Interviewer: The target is a VOC family protein from Pseudoalteromonas, possibly just one domain: MSNPFHLSLVVPELRLSEEFYVNFLGCKKGRDTGKWIDIIFFGHQLTLHQETETMKAQSIDHFGVILEKAEWLSIIQKVEVDTLPFVLPPNEKTNDDNSESGKFIINDPAGNLIEFKFYKKSPLIIVS

The starting antibody Fv, numbered sequentially along each chain, is: VH: QVQLQESGAEVMKPGASVKISCKATGYSPSMIRIEWMKQRPGGGLEYIGEINMNDLKTYYNEKFKGKATFTADTSSNTAYMQLSSLTSEDSAVYYCARGVLNLKYWGQGTTLTVSS VL: DIELTQSPATLSVTPGDSVSLSCRASQSVGYYLHWYQQKSHEPPRLLIKYGTKLLSGIPSRFSGSGSGTDFTLSINSVETEDFGMYFCGQNFRSPKTFGGGTKLEIK

Folding the sequences together gives this model.
Amino acid sequence: MSNPFHLSLVVPELRLSEEFYVNFLGCKKGRDTGKWIDIIFFGHQLTLHQETETMKAQSIDHFGVILEKAEWLSIIQKVEVDTLPFVLPPNEKTNDDNSESGKFIINDPAGNLIEFKFYKKSPLIIVS
Amino acid sequence: QVQLQESGAEVMKPGASVKISCKATGYSPSMIRIEWMKQRPGGGLEYIGEINMNDLKTYYNEKFKGKATFTADTSSNTAYMQLSSLTSEDSAVYYCARGVLNLKYWGQGTTLTVSS
Amino acid sequence: DIELTQSPATLSVTPGDSVSLSCRASQSVGYYLHWYQQKSHEPPRLLIKYGTKLLSGIPSRFSGSGSGTDFTLSINSVETEDFGMYFCGQNFRSPKTFGGGTKLEIK
């Protein structure tokens, strides 16, 4: 089993962000203290903290996950059925090796950019 | 088809407590929260708070802490709101509502009248 | 708390007129502002979500625009069934809040 990635975000409304990740995207919730919660984000730990006067969100460019195409398509369907706005609409391309890839971007309620990708053939990783 | 059925109208004396129910029926695996709102005659809506029907965690608008208490019976998919220490300021219609990222489904409302 | 200020408070029109209802937030709510219709003795009915997205089954004469702090609900060619109260509500930041409403009534 690989080591899960961990990301921590500060959000303006913890309950709205929970609705988005758990109820809309279908992620499971882990610990919930009322001041912060864990989201099981596609096998990784996403921790959401309630914004306070002393704990403010910091800017990040974006984050995301690489999914199997079937799951990638299922999230697109949820977004389209609910008419949630896309930041970047789904687009697919054929790579030089005739493999397919695709991506789209949406906001979470805090305005964070979430990129969902698939690769039919994963990019090569340099291994030691 | 999601539906929310609230309990019937109540007439109460000051100082009493009342418990209003909201039974959710219909299929909606992603709609797990029941939210409560107050509407006084001729007035706008006020958010009271919410209960998560899966883990029973509650959130209260600070304005209603000590006034409202949420409970639930998950086997019957029913949420409850108890209002304590009633005063004439508690006379209103109380709604439960449900949705994901918005409030699409609303109960019919429970009218509460508090009079001496 | 985020205040939602609706204007005008009352809008008197003749069926066939086109109208715009305003909702202004005291601070940004992104697109987490929703419009509701409430007729006498009925619960609120969600019309528009995310500021601009018309719910299925709502007539296309309704539309929403805006984001952040300034939102508008428009009704193109008002019909007699449209008279009633209109509220905006935000769920971007706790506590969730609603506007005071605009009453749309027959002139």

Where does it sit?

Designer: VH faces the target's helical stretch around E19, N23 and F24, and reaches K29 and D32. VL covers target P12, L16, D82 to P85, and P109. All structures and binding outcomes here come from computation, not experiment.

Interviewer: Is VH G99P harmful or helpful?

Designer: Very harmful, the predictions suggest. This CDR-H3 glycine only grazes target E19, and with proline no reliable pose emerges. The loop may need a backbone shape that proline cannot adopt.

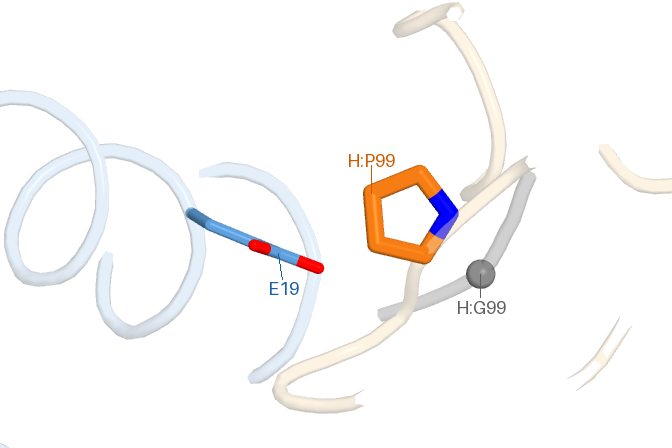
VH G99P near target E19, with the old residue gray, the new one orange and the target blue. Throughout, dashed lines are the polar contacts of just the one model drawn; the description keeps to bonds found in a majority of the models.

Interviewer: How does VL Y32D+F92K+R93Y+S94R affect the bound state?

Designer: It is predicted to be greatly destabilised. Originally, VL Y32 rests on target L16 and P109, VL F92 and R93 cover target P12, VL R93 pairs with target E51, and the VL S94 backbone hydrogen-bonds to target E13. The variant has no dependable pose. Charges probably suit those nonpolar patches poorly, but no single substitution can be blamed.

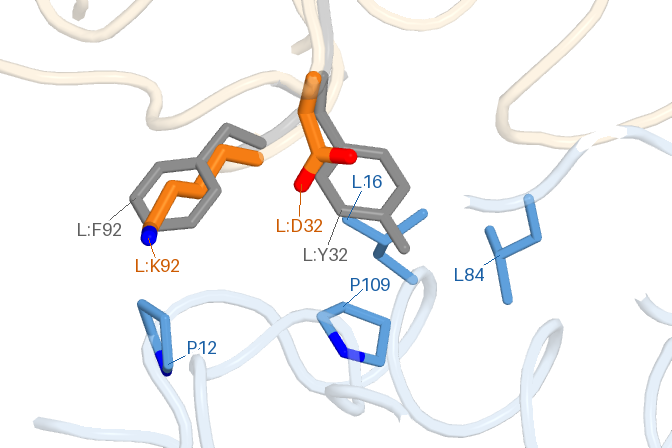
VL Y32D and F92K, overlaid on the earlier pose, with target P12, L16, L84 and P109.

Interviewer: I need something at least as good as the best design so far. Does VH V100R clear that bar?

Designer: No, its predicted binding falls far short. The CDR-H3 valine packs against target N23 and F24, whereas arginine forms a salt bridge with target D82, and contacts shift in both chains. The bridge seemingly cannot replace a compact nonpolar fit.

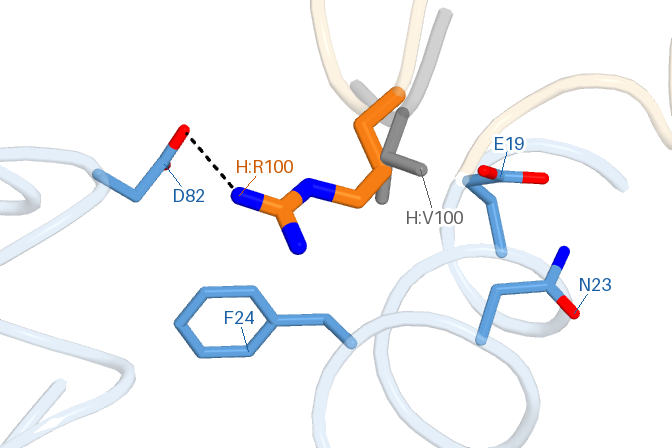
VH V100R with target E19, N23, F24 and D82.

Interviewer: Should VH D55Q bind worse than the best design so far?

Designer: Yes, worse in the model. This CDR-H2 aspartate pairs with target K29 but lies near the acidic target residues E18 and D32. Glutamine removes that repulsion and hydrogen-bonds to K29 instead. However, VH R33 loses its contacts with target E19 and N23, so the longer side chain may unsettle its neighbours.

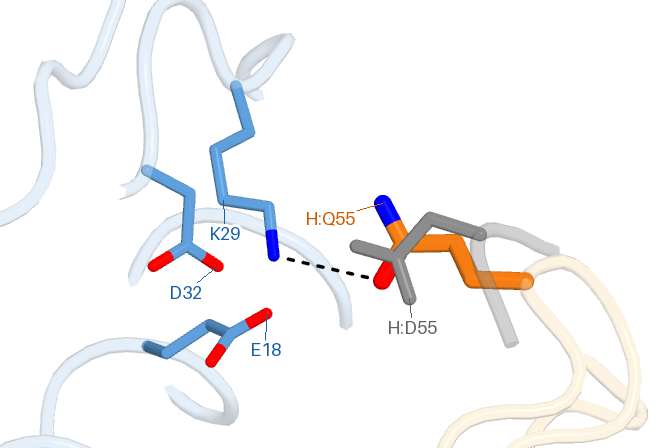
VH D55Q with target E18, K29 and D32.

Interviewer: Does binding rise after VH D55Y?

Designer: No, it is expected to fall. Tyrosine lies against target K29 without the charge pairing. As with glutamine, VH R33 loses its hydrogen bond to target N23, and VH K57 stops packing on target D32.

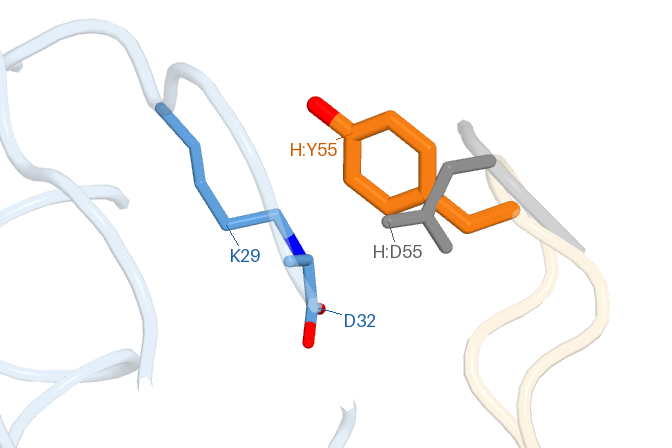
VH D55Y with target K29 and D32.

Interviewer: Is VH I32P+R33Y+K57R plus VL G30L harmful or helpful?

Designer: Helpful, by prediction, and it becomes the best design so far. In CDR-H1, proline keeps isoleucine's contact with target N23, while tyrosine gives up arginine's contacts with target E18, E19 and N23 to lie against target R15. VH E50 gains a salt bridge to that R15. VH R57 forms one with target D32, where lysine merely packed, despite approaching target K29. VL L30 brushes target P109 to G111, where glycine had no steady contact. Engaging R15 may matter, but the credit belongs to the set.

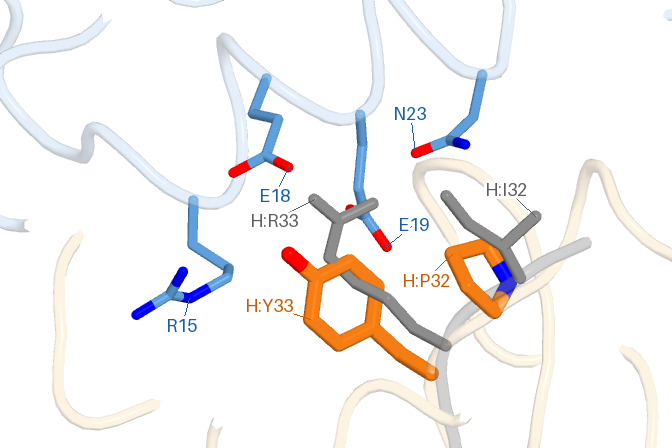
VH R33Y and I32P with target R15, E18, E19 and N23.

Interviewer: What does VH D55W do to the bound state?

Designer: It strongly destabilises the modelled complex. The aspartate now hardly reaches target K29. Tryptophan packs against it, but the bridge from VH E50 to target R15 disappears. Since every replacement tried here is larger and fares worse, I suspect size matters beyond any lost charge pair.

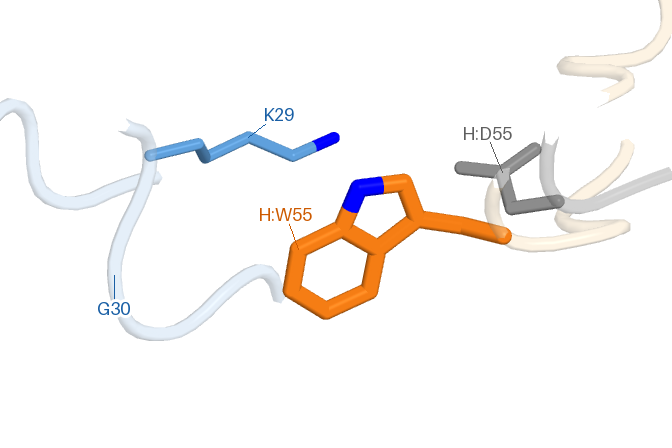
VH D55W with target K29 and G30.

Interviewer: Does VL Y50W at least match the best design so far?

Designer: No, it is predicted to fall short. The CDR-L2 tyrosine hydrogen-bonds to target D82 and lies along D82 to P85. Tryptophan adds a bond to the D82 backbone but packs only against L84 and P85, and VL F92 leaves target P12. The larger ring may fit less well.

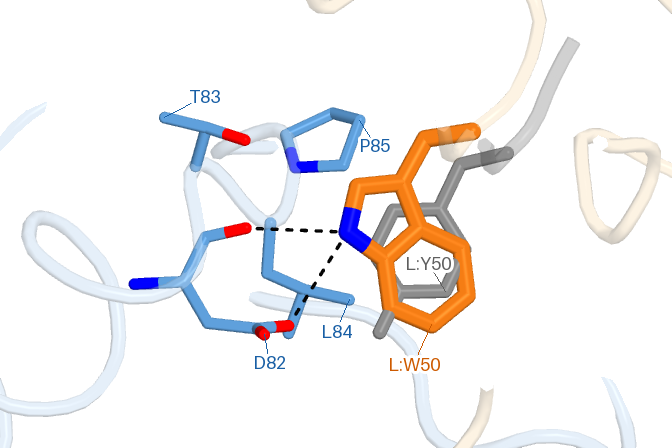
VL Y50W with target D82, T83, L84 and P85.

Interviewer: Should VL Y32W bind worse?

Designer: No, it should bind better according to the model, and is carried forward. In CDR-L1, tryptophan retains tyrosine's packing against target L16 and P109 and adds a hydrogen bond to the P109 backbone. Its ring NH plausibly supplies a polar anchor while the nonpolar surface stays covered.

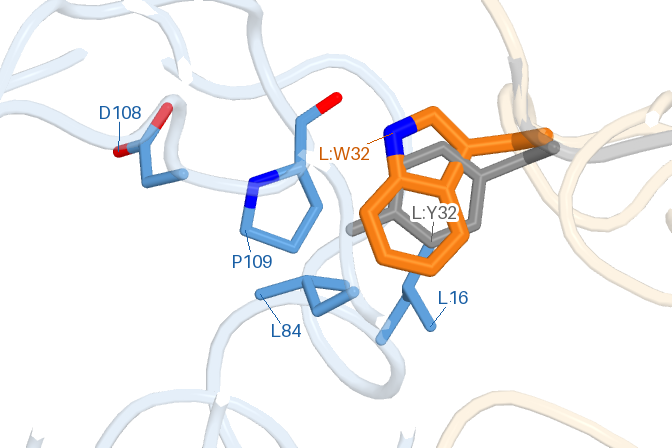
VL Y32W with target L16, L84, D108 and P109.

Interviewer: Does binding rise after VL Y31I?

Designer: Yes, predicted binding rises, and this substitution stays too. Tyrosine touches target L84 and P85, isoleucine only P85. VL L30 now settles onto target A110, although VL Y50 loses target P85. Perhaps the smaller side chain lets CDR-L1 seat better.

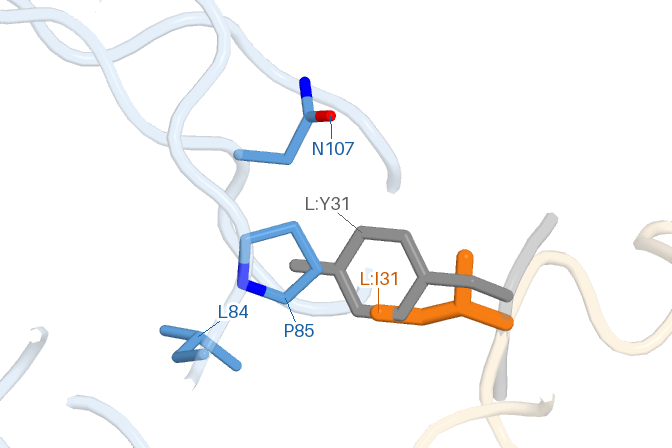
VL Y31I with target L84, P85 and N107.

Interviewer: Is VL K49Y harmful or helpful?

Designer: Harmful, going by the prediction. This framework lysine forms a salt bridge with target D82 and hydrogen-bonds to its backbone. Tyrosine keeps the backbone bond and adds one to target T83, but loses the bridge. Further away, VH Y33 gains contacts, while VH E35 and E50 lose bridges to target R15 and VH R57 loses one to target E18. The cost may therefore be spread across the interface.

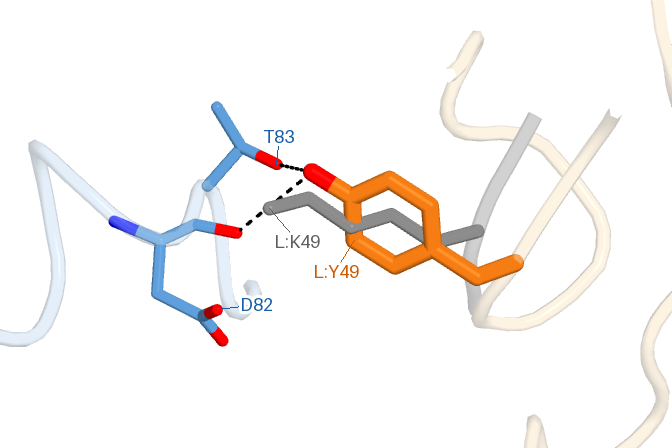
VL K49Y with target D82 and T83.

Interviewer: How would you characterise the effect of VH S30T on the bound state?

Designer: It is essentially unaltered in the model, so serine stays. Either residue only skims target N23 from CDR-H1, leaving the extra methyl group little to do.

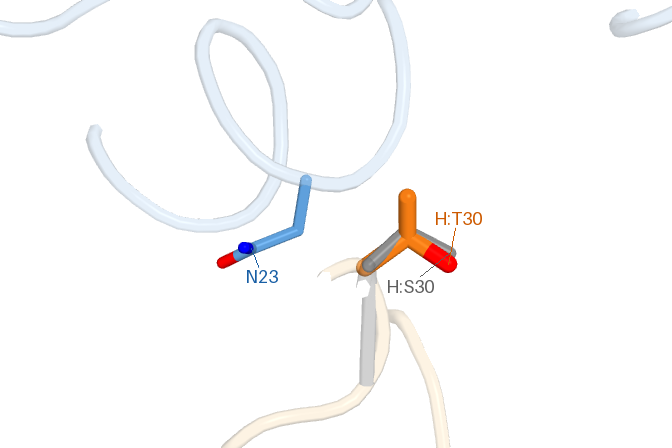
VH S30T beside target N23.

Interviewer: Does VH E35R+R57G plus VL L30Y+S94L measure up to the best design so far?

Designer: No, its computed binding is weaker. VH R35 pairs with target E19, where glutamate paired with target R15. VH G57 forfeits arginine's bridges to target E18 and D32, and VL Y30 loses leucine's contact with target A110. VL L94 keeps the backbone bond to target E13 and adds packing against E13 and R15. VH Y33 and E50 also let go of target R15. Dismantling that cluster is a plausible cause, though no substitution is isolated.

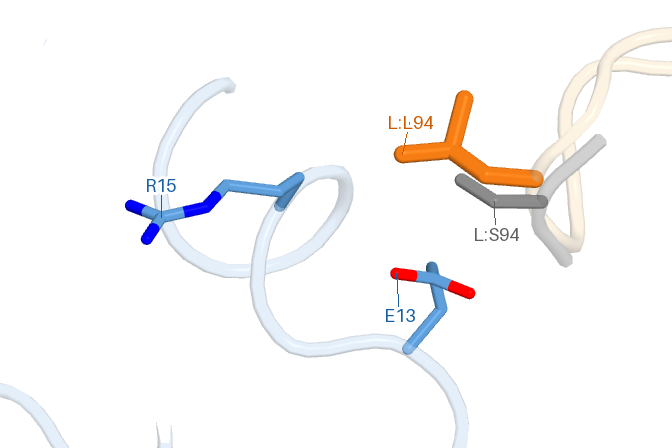
VL S94L with target E13 and R15.

Interviewer: Should VL K53I bind worse?

Designer: No, about the same is predicted, and lysine stays. In CDR-L2, it rests on target T83 and P85. Isoleucine keeps only P85, and VL I31 and Y50 each shed a contact. The charge seems dispensable here.

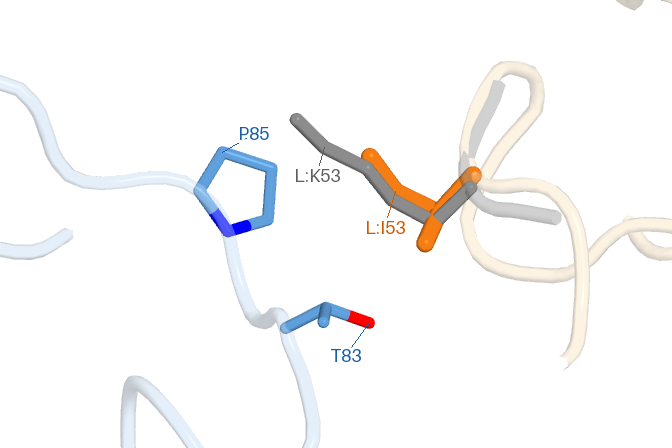
VL K53I with target T83 and P85.

Interviewer: Does binding rise after VL Y50F?

Designer: No, predicted binding stays roughly flat, so tyrosine remains. Phenylalanine still packs against target T83 and L84, but tyrosine's contacts with target D82 go, as does the salt bridge from VL K49. Ring size may matter more than the hydroxyl, and losing that bridge alone probably doesn't explain VL K49Y.

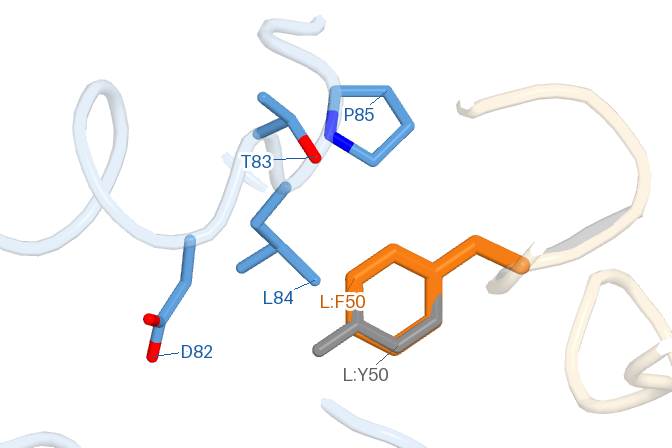
VL Y50F with target D82, T83, L84 and P85.

Interviewer: Which design comes out best overall?

Designer: The one carrying VH I32P+R33Y+K57R and VL G30L+Y31I+Y32W, with a confidently modelled interface and far better predicted binding than the start: VH: QVQLQESGAEVMKPGASVKISCKATGYSPSMPYIEWMKQRPGGGLEYIGEINMNDLRTYYNEKFKGKATFTADTSSNTAYMQLSSLTSEDSAVYYCARGVLNLKYWGQGTTLTVSS VL: DIELTQSPATLSVTPGDSVSLSCRASQSVLIWLHWYQQKSHEPPRLLIKYGTKLLSGIPSRFSGSGSGTDFTLSINSVETEDFGMYFCGQNFRSPKTFGGGTKLEIK

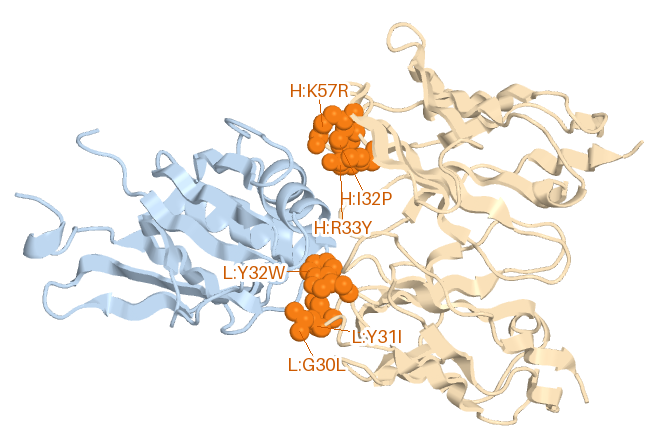
The final complex, with the target pale blue, the binder pale orange and the changed side chains as orange spheres.

Interviewer: So what does this target want from a binder?

Designer: The predictions favor nonpolar packing flanked by complementary charges. That means compact VH V100 against target N23 and F24, with VH L101 alongside on target E19, F20 and F24. It means tryptophan at VL 32 over target L16 and P109, isoleucine at VL 31 against target P85, and tyrosine or phenylalanine at VL 50. VL 49 does better with lysine than tyrosine.

The best design also surrounds target R15 with VH Y33, E35 and E50, and pairs VH R57 with target E18 and D32, though none of these is varied alone. VH 30 and VL 53 tolerate the substitutions tried.

The predictions argue against proline at VH 99, arginine at VH 100, larger residues at VH 55, tryptophan at VL 50, and rewriting VL 32 and CDR-L3 together with mostly charged residues. A new contact can come with weaker predicted binding when others are lost nearby or across the interface.